Target, the putative toxin RelE1 from Nitrosotenuis: MFEVNAKNSVLKFIKKTDSKTRQRLKDIIITLKDNPVPARIYDVANLKGFDSTYRLRIGSLRLVYDVFWVDKKILLHKIETRESVYESM

Starting binder, a 122-residue nanobody: DVQLVESGGGSVQAGGSLRLSCAASGRNLSNFDIAWFRQAPGKEREFVVAIDWKSGKSSYADSVKGRFTISVDNAKDTVYLQMNSLKPEDTAVYYCAAFRRSRGYGRSSSYWGLGTQVTVSS

Computed backbone of the complex, before any changes:
Amino acid sequence: MFEVNAKNSVLKFIKKTDSKTRQRLKDIIITLKDNPVPARIYDVANLKGFDSTYRLRIGSLRLVYDVFWVDKKILLHKIETRESVYESM
Amino acid sequence: DVQLVESGGGSVQAGGSLRLSCAASGRNLSNFDIAWFRQAPGKEREFVVAIDWKSGKSSYADSVKGRFTISVDNAKDTVYLQMNSLKPEDTAVYYCAAFRRSRGYGRSSSYWGLGTQVTVSS
């Protein structure tokens, strides 16, 4: 299974968010451990210009993560809203 | 750019062995991780194994660990996947891929071969 780690901003989001969203994120993390690119189950695509970075849609949110195949690791970079996409990359 | 050509696929009885080759051409191959993926009919493409070309560090999917071994031949610019103790569930098209090693920040790119069929009969 892949080891999943998260940047502090992701951890803070998980702590602050509602229980429904938190459960969705837990289910996604479980899935990523077995299949880092679960394109049949979730709306997943490469981040444009980044072939090892993916974004996964969660309703109005997007989870951005990196996959390190040699290390068998995933790094959760950030969780963003559709509005925040215009302000940061 | 990197080009990848897989070979060595074929049919074998359960318990048998095959060796796949991934011939790579391009510049700065040591800056890439090389991986094998496989896809069986009706299933998602799944990770099999990856190796850091420069260091030789590797990782394996749990389903193949102890049966498969990846190696690099720098003289031939070729990556090998030795597959032992093959099972019917190993039947798939096997793809070689190259990923430019990310250093946390910056863009990355990937290159893929066309695949080679492995069929394991019971």

The site combines the target's short helix of W69, V70 and D71 with neighboring strands and loops. Binder F37, F47, A50 and F99 gather around target W69, while binder D33, A50, D52, K57 and S59 touch target V70. Salt bridges join binder K57 to target D71 and binder D62 to target K72. The framework also hydrogen-bonds to the target loop around R40, and CDR3 runs beside the loop from G49 to S52.

Residues are numbered sequentially along each chain, without an antibody numbering scheme. All structures and binding effects here are computed and would need confirming by experiment. Each candidate carries replacements in the binder and is compared with the incumbent, the best design so far.

The first candidate changes D to R at position 33, S to F at position 59 and R to V at position 107. It is far less likely to bind, by the model, and has no reliable pose. Serine 59 of CDR2 hydrogen-bonds to the backbone of target W69 and V70. Phenylalanine cannot make those bonds and may crowd the helix, although the other replacements could also contribute.

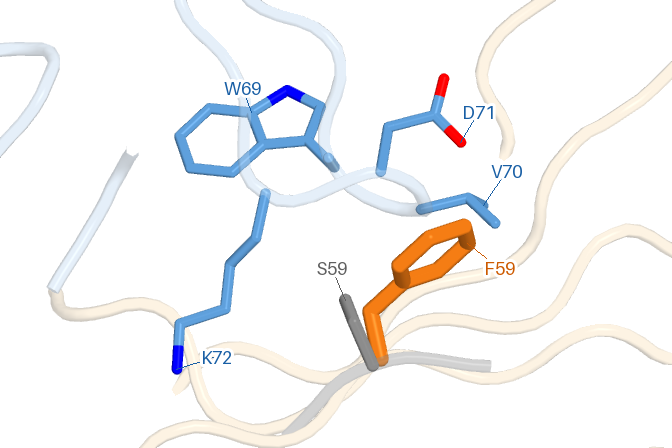
S to F at position 59, overlaid on the earlier pose near target W69 to K72, with the old side chain gray, the new one orange and the target blue. Here and below, any dashes link polar atoms that lie close in one sampled model; the text counts only contacts that most of the models share.

In CDR3, G to E at position 106, S to G at position 108 and S to P at position 110 leave predicted binding about the same. Position 108 loses its hydrogen bond to the backbone of target S52, but proline 110 rests against target D51 and the backbone of binder R100 bonds to that aspartate. The gains may offset the loss, and the starting design stays.

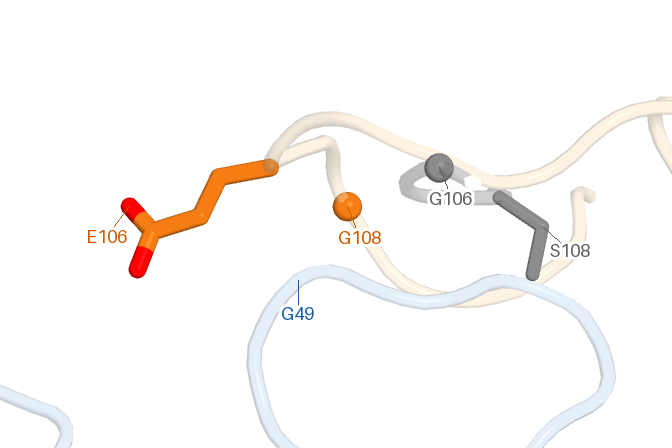
S to G at position 108 and G to E at position 106 near target G49, with the old binder overlaid on the new pose.

Combining D to E at position 33, R to L at position 107 and S to D at position 108 is predicted to impair binding severely. Glutamate 33 keeps the contact with target V70, and leucine 107 only grazes target F50. Aspartate 108 loses the bond to target S52 and brings a negative charge near target D51. Since glycine was tolerated there, charge or bulk is a likelier cause than the missing bond.

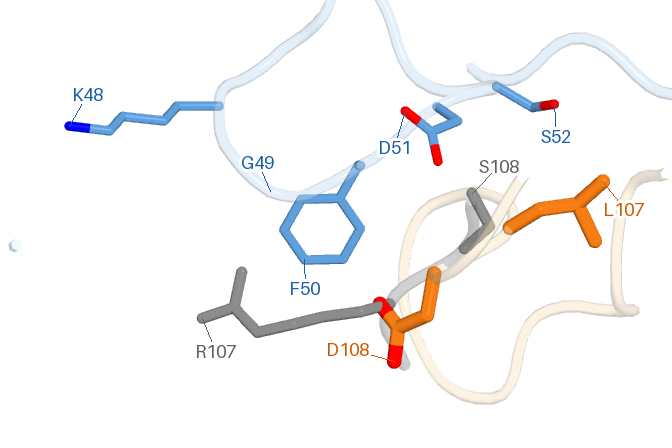
S to D at position 108 and R to L at position 107 beside target K48 to S52.

With K to W at position 57 and S to I at position 58, predicted binding diminishes sharply. No dependable pose emerges. Tryptophan cannot reproduce the lysine's salt bridge to target D71, which seems a greater loss than the faint touch of serine 58 on target V70.

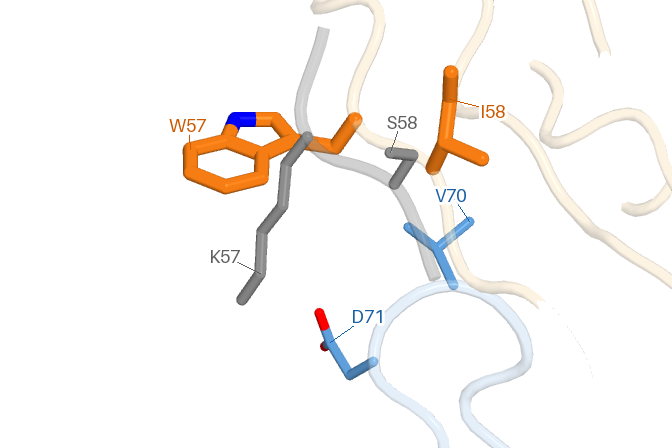
K to W at position 57 and S to I at position 58 beside target V70 and D71.

The model finds the pairing of D to I at position 52 and F to W at position 99 much less likely to bind. The original residues lie against target V70 and W69 respectively, but the candidate cannot be placed with confidence. A branched chain and a larger ring may fit poorly around the helix.

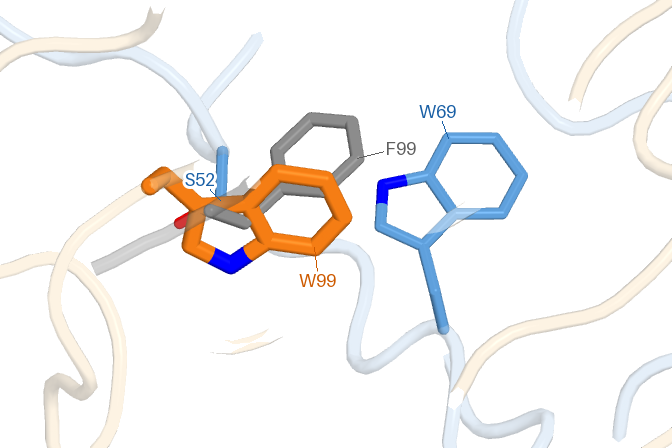
F to W at position 99 near target S52 and W69.

Replacing F with P at position 99 and R with N at position 107 is predicted to impair binding. Proline still meets target W69, while asparagine gives up the arginine's light contact with target G49 and F50. These modest differences explain little, though proline offers less surface and may reshape CDR3.

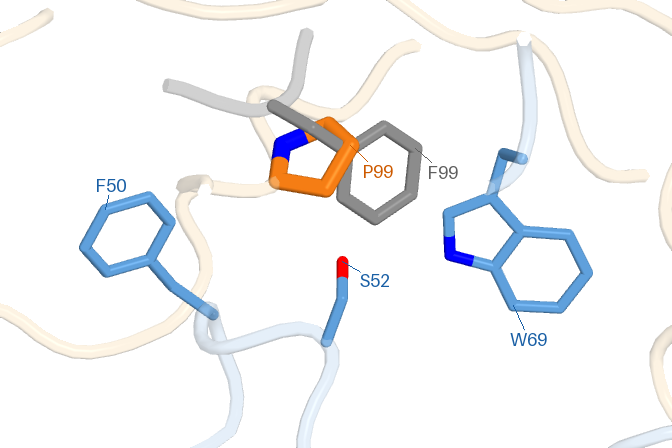
F to P at position 99 near target F50, S52 and W69.

Changing I to S at position 51 and S to T at position 59 makes binding far less likely, by the model. The pose becomes uncertain. Threonine keeps the hydroxyl that bonds to the backbone of target W69 and V70, but its methyl group may lack room. Isoleucine 51 scarcely reaches the target, so its loss could instead weaken the support beneath CDR2.

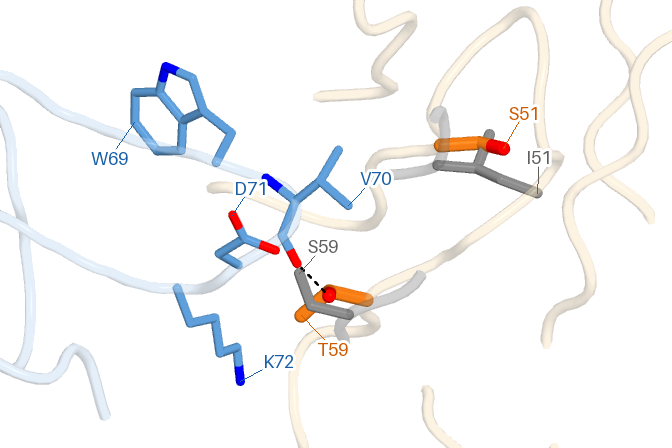
S to T at position 59 and I to S at position 51 near target W69 to K72.

For A to I at position 50, R to Y at position 107 and S to R at position 110, the prediction is greatly diminished binding. No convincing complex forms. Alanine 50 sits against both target W69 and V70, whereas the two CDR3 residues only brush the target, so crowding by isoleucine is one plausible cause.

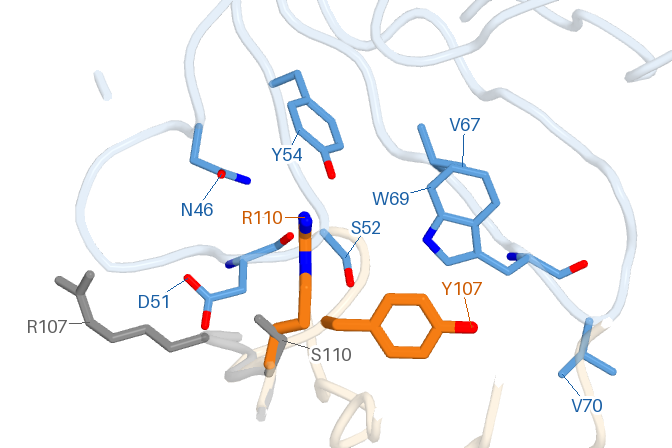
R to Y at position 107 and S to R at position 110, overlaid on the earlier pose near target D51, S52 and W69.

A candidate with A to R at position 50, S to N at position 58 and S to D at position 108 is much less likely to bind, by the model. It too lacks a trustworthy pose. Arginine puts a long, charged chain where a methyl group meets target W69 and V70, and aspartate 108 again risks repulsion from target D51.

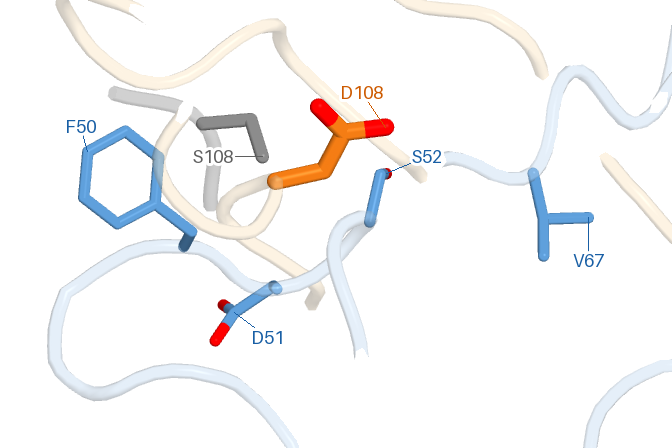
S to D at position 108, overlaid on the earlier pose near target F50, D51 and S52.

Together, D to N at position 33 and F to H at position 99 make little difference to predicted binding. Asparagine preserves the contact with target V70. Histidine only skims target W69, but the backbone of binder Y105 gains a hydrogen bond to target D66, perhaps in compensation. The incumbent is unchanged.

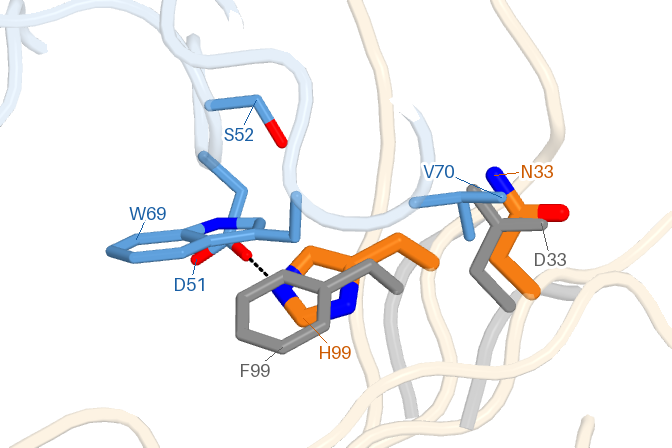
F to H at position 99 and D to N at position 33 near target D51, S52, W69 and V70.

Introducing D to W at position 33, S to F at position 58 and S to N at position 108 is predicted to impair binding heavily. The model settles on no clear pose. All three side chains grow, two beside target V70 and one where serine bonds to the backbone of target S52, so poor fit is possible at either place.

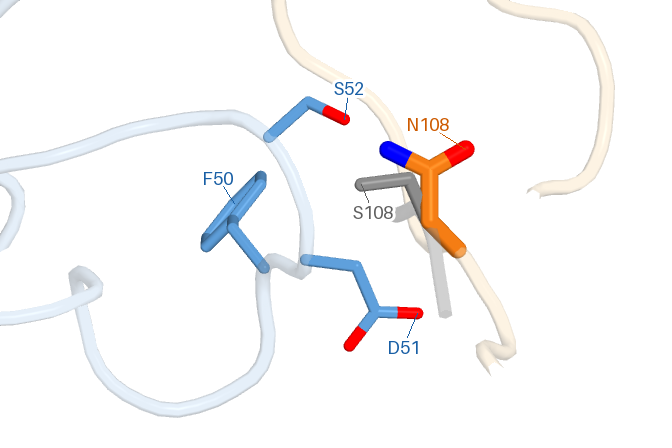
S to N at position 108 beside target F50, D51 and S52.

The combination of N to D at position 31, K to R at position 57 and F to Y at position 99 is predicted to improve binding, and becomes the incumbent. Tyrosine 99 keeps the contact with target W69 and also reaches target D51, a polar neighbor suited to its hydroxyl. Arginine preserves the salt bridge to target D71, while position 31 makes no lasting contact. The gain comes even though binder D52 and S59 no longer press against target V70.

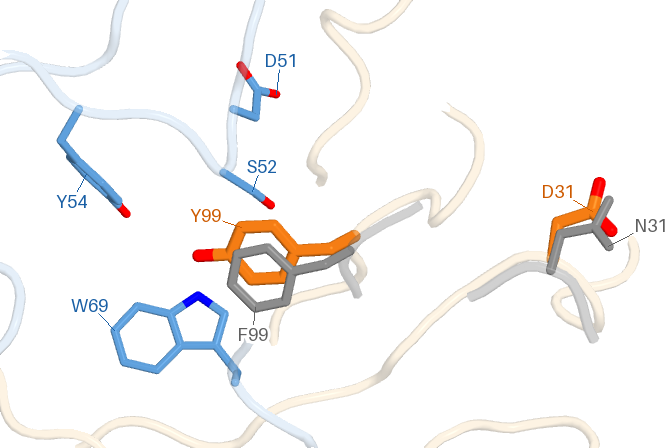
F to Y at position 99 and N to D at position 31, shown with target D51, S52, Y54 and W69.

Applied to this new incumbent, Y to F at position 99, R to S at position 107 and S to N at position 109 are predicted to diminish binding. Phenylalanine retains target W69 but loses target D51, and serine 107 loosens the arginine's contact with target F50. A new backbone hydrogen bond from position 109 to target D51 apparently does not make up the difference.

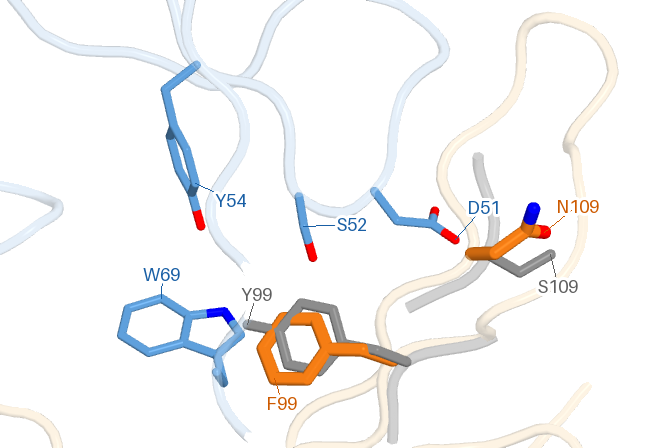
Y to F at position 99 and S to N at position 109 near target D51, S52, Y54 and W69.

With R to K at position 57, S to T at position 58 and Y to F at position 99, the binder is less likely to bind, by the model. The salt bridge to target D71 survives and binder S59 regains target V70, but position 99 again loses target D51. Both reversals to phenylalanine thus point toward the tyrosine hydroxyl, though neither tests it alone.

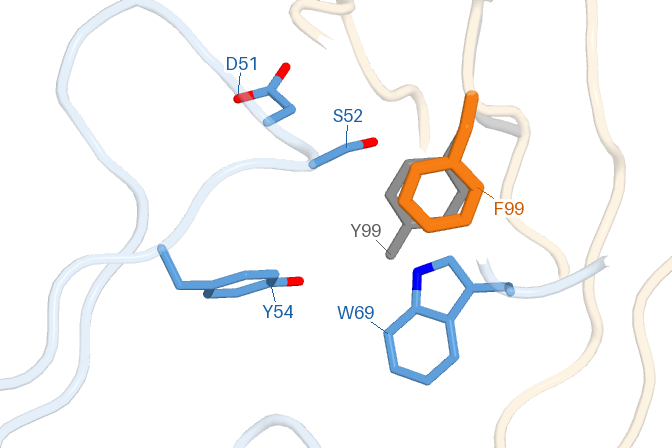
Y to F at position 99 near target D51, S52, Y54 and W69.

Exchanging D for Y at position 33 and R for N at position 103 is predicted to boost binding, and both replacements are carried forward. The CDR1 tyrosine covers target W69 as well as V70, a sensible match for that nonpolar surface, while binder Y99 leaves W69. Asparagine 103 only brushes target F68. Elsewhere, binder Y105 gains contact with target L47 and F50, and binder S59 returns to target V70, so the benefit may be spread across the interface.

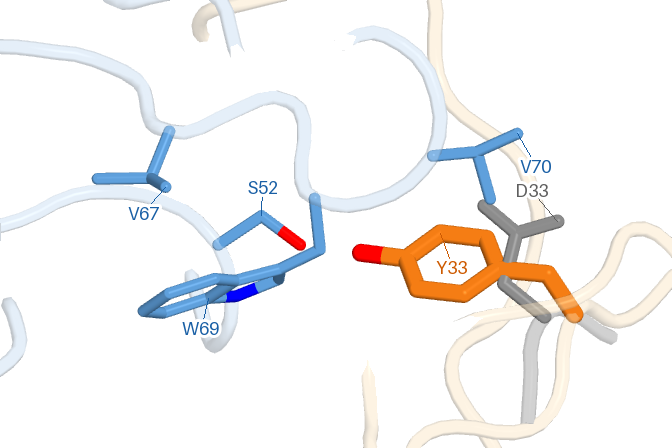
D to Y at position 33 near target S52, V67, W69 and V70.

Predicted binding is impaired by Y to W at position 105 with G to N at position 106. The incumbent's tyrosine nestles among target L47, F50, T53, H77 and K78, with its backbone bonded to target D66. Tryptophan retains only H77, which suggests that the larger ring cannot occupy the same space. Asparagine 106 adds just a glancing contact with the target loop.

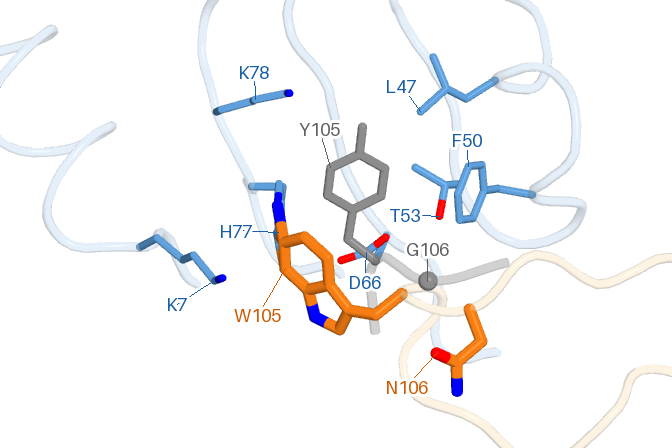
Y to W at position 105 and G to N at position 106 near target L47, F50, T53, D66, H77 and K78.

Taking G to L at position 106, R to N at position 107 and S to K at position 108 is predicted to diminish binding greatly. The candidate has no secure pose. In the incumbent, arginine 107 lies on target F50, and serine 108 hydrogen-bonds to the backbone of target G49 and D51. Such a close approach may leave no room for lysine, despite its complementary charge.

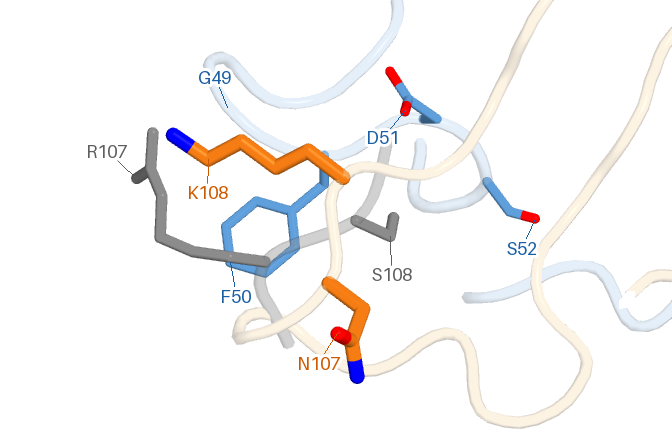
S to K at position 108 and R to N at position 107 beside target G49 to S52.

The candidate bearing S to T at position 58, S to G at position 59 and G to T at position 106 is more likely to bind, by the model, and takes over as incumbent. Glycine 59 trades the serine's contacts for a backbone-to-backbone hydrogen bond with target V70. Both threonines touch the target only lightly, and binder Y105 extends to target V64. Given the results with phenylalanine and threonine at position 59, a smaller residue may let the backbones meet, though its share of the gain is not isolated.

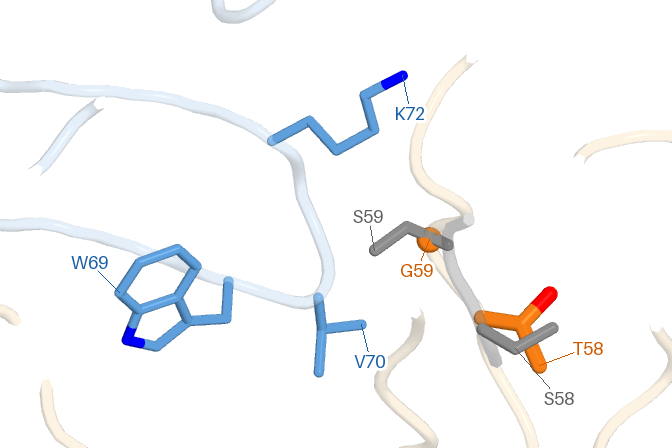
S to G at position 59 and S to T at position 58 beside target W69, V70 and K72.

Substituting N to L at position 103, G to H at position 104 and S to R at position 108 is predicted to impair binding drastically. No credible pose remains. The incumbent's residues 103 and 104 skim target F68, while serine 108 is bonded to the backbone of target G49 and D51. Added bulk at either place could dislodge CDR3.

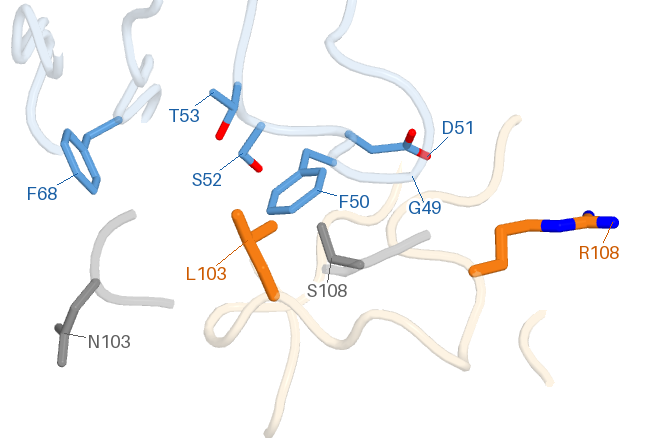
S to R at position 108 and N to L at position 103, overlaid on the earlier pose near target G49 to T53 and F68.

The incumbent therefore stands as the best design, carrying D31, Y33, R57, T58, G59, Y99, N103 and T106. By the model, it is far more likely to bind than the starting nanobody, and its interface is confidently predicted.

Its sequence: DVQLVESGGGSVQAGGSLRLSCAASGRNLSDFYIAWFRQAPGKEREFVVAIDWKSGRTGYADSVKGRFTISVDNAKDTVYLQMNSLKPEDTAVYYCAAYRRSNGYTRSSSYWGLGTQVTVSS

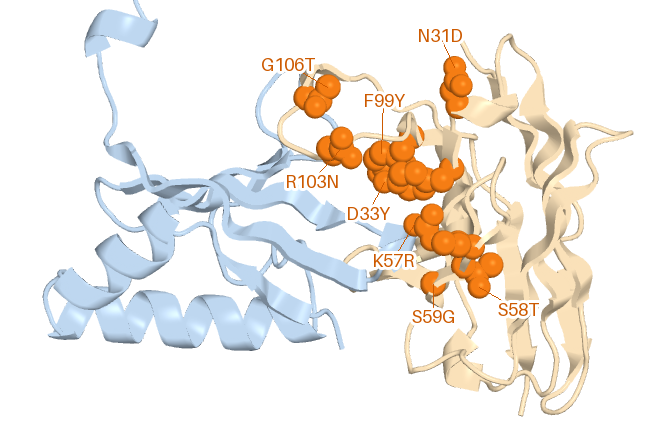
The whole final complex, with the target pale blue, the binder pale orange and side chains that differ from the start as orange spheres.

The predictions favor a binder that surrounds target W69 and V70 with aromatic residues, Y33, F37 and F47, while keeping alanine at position 50 and glycine at position 59 for a close approach. They favor a positive charge at position 57 opposite target D71. The framework keeps its polar anchors, with D62 paired to target K72 and G42 and E44 bonded to the target loop around R40, though these positions are never varied.

In CDR3, the predictions favor tyrosine at position 99 against target D51, and at position 105 among target L47, F50, T53, V64, H77 and K78. Arginine 107 rests on target F50, and serines 108 and 110 hydrogen-bond to the target loop around D51.

The predictions disfavor larger side chains at binder positions 50, 59 and 108, tryptophan at 33, 57, 99 or 105, and loss of arginine 107. Because every candidate combines replacements, these cautions rest on patterns and likely chemistry, and no single replacement is shown to be responsible.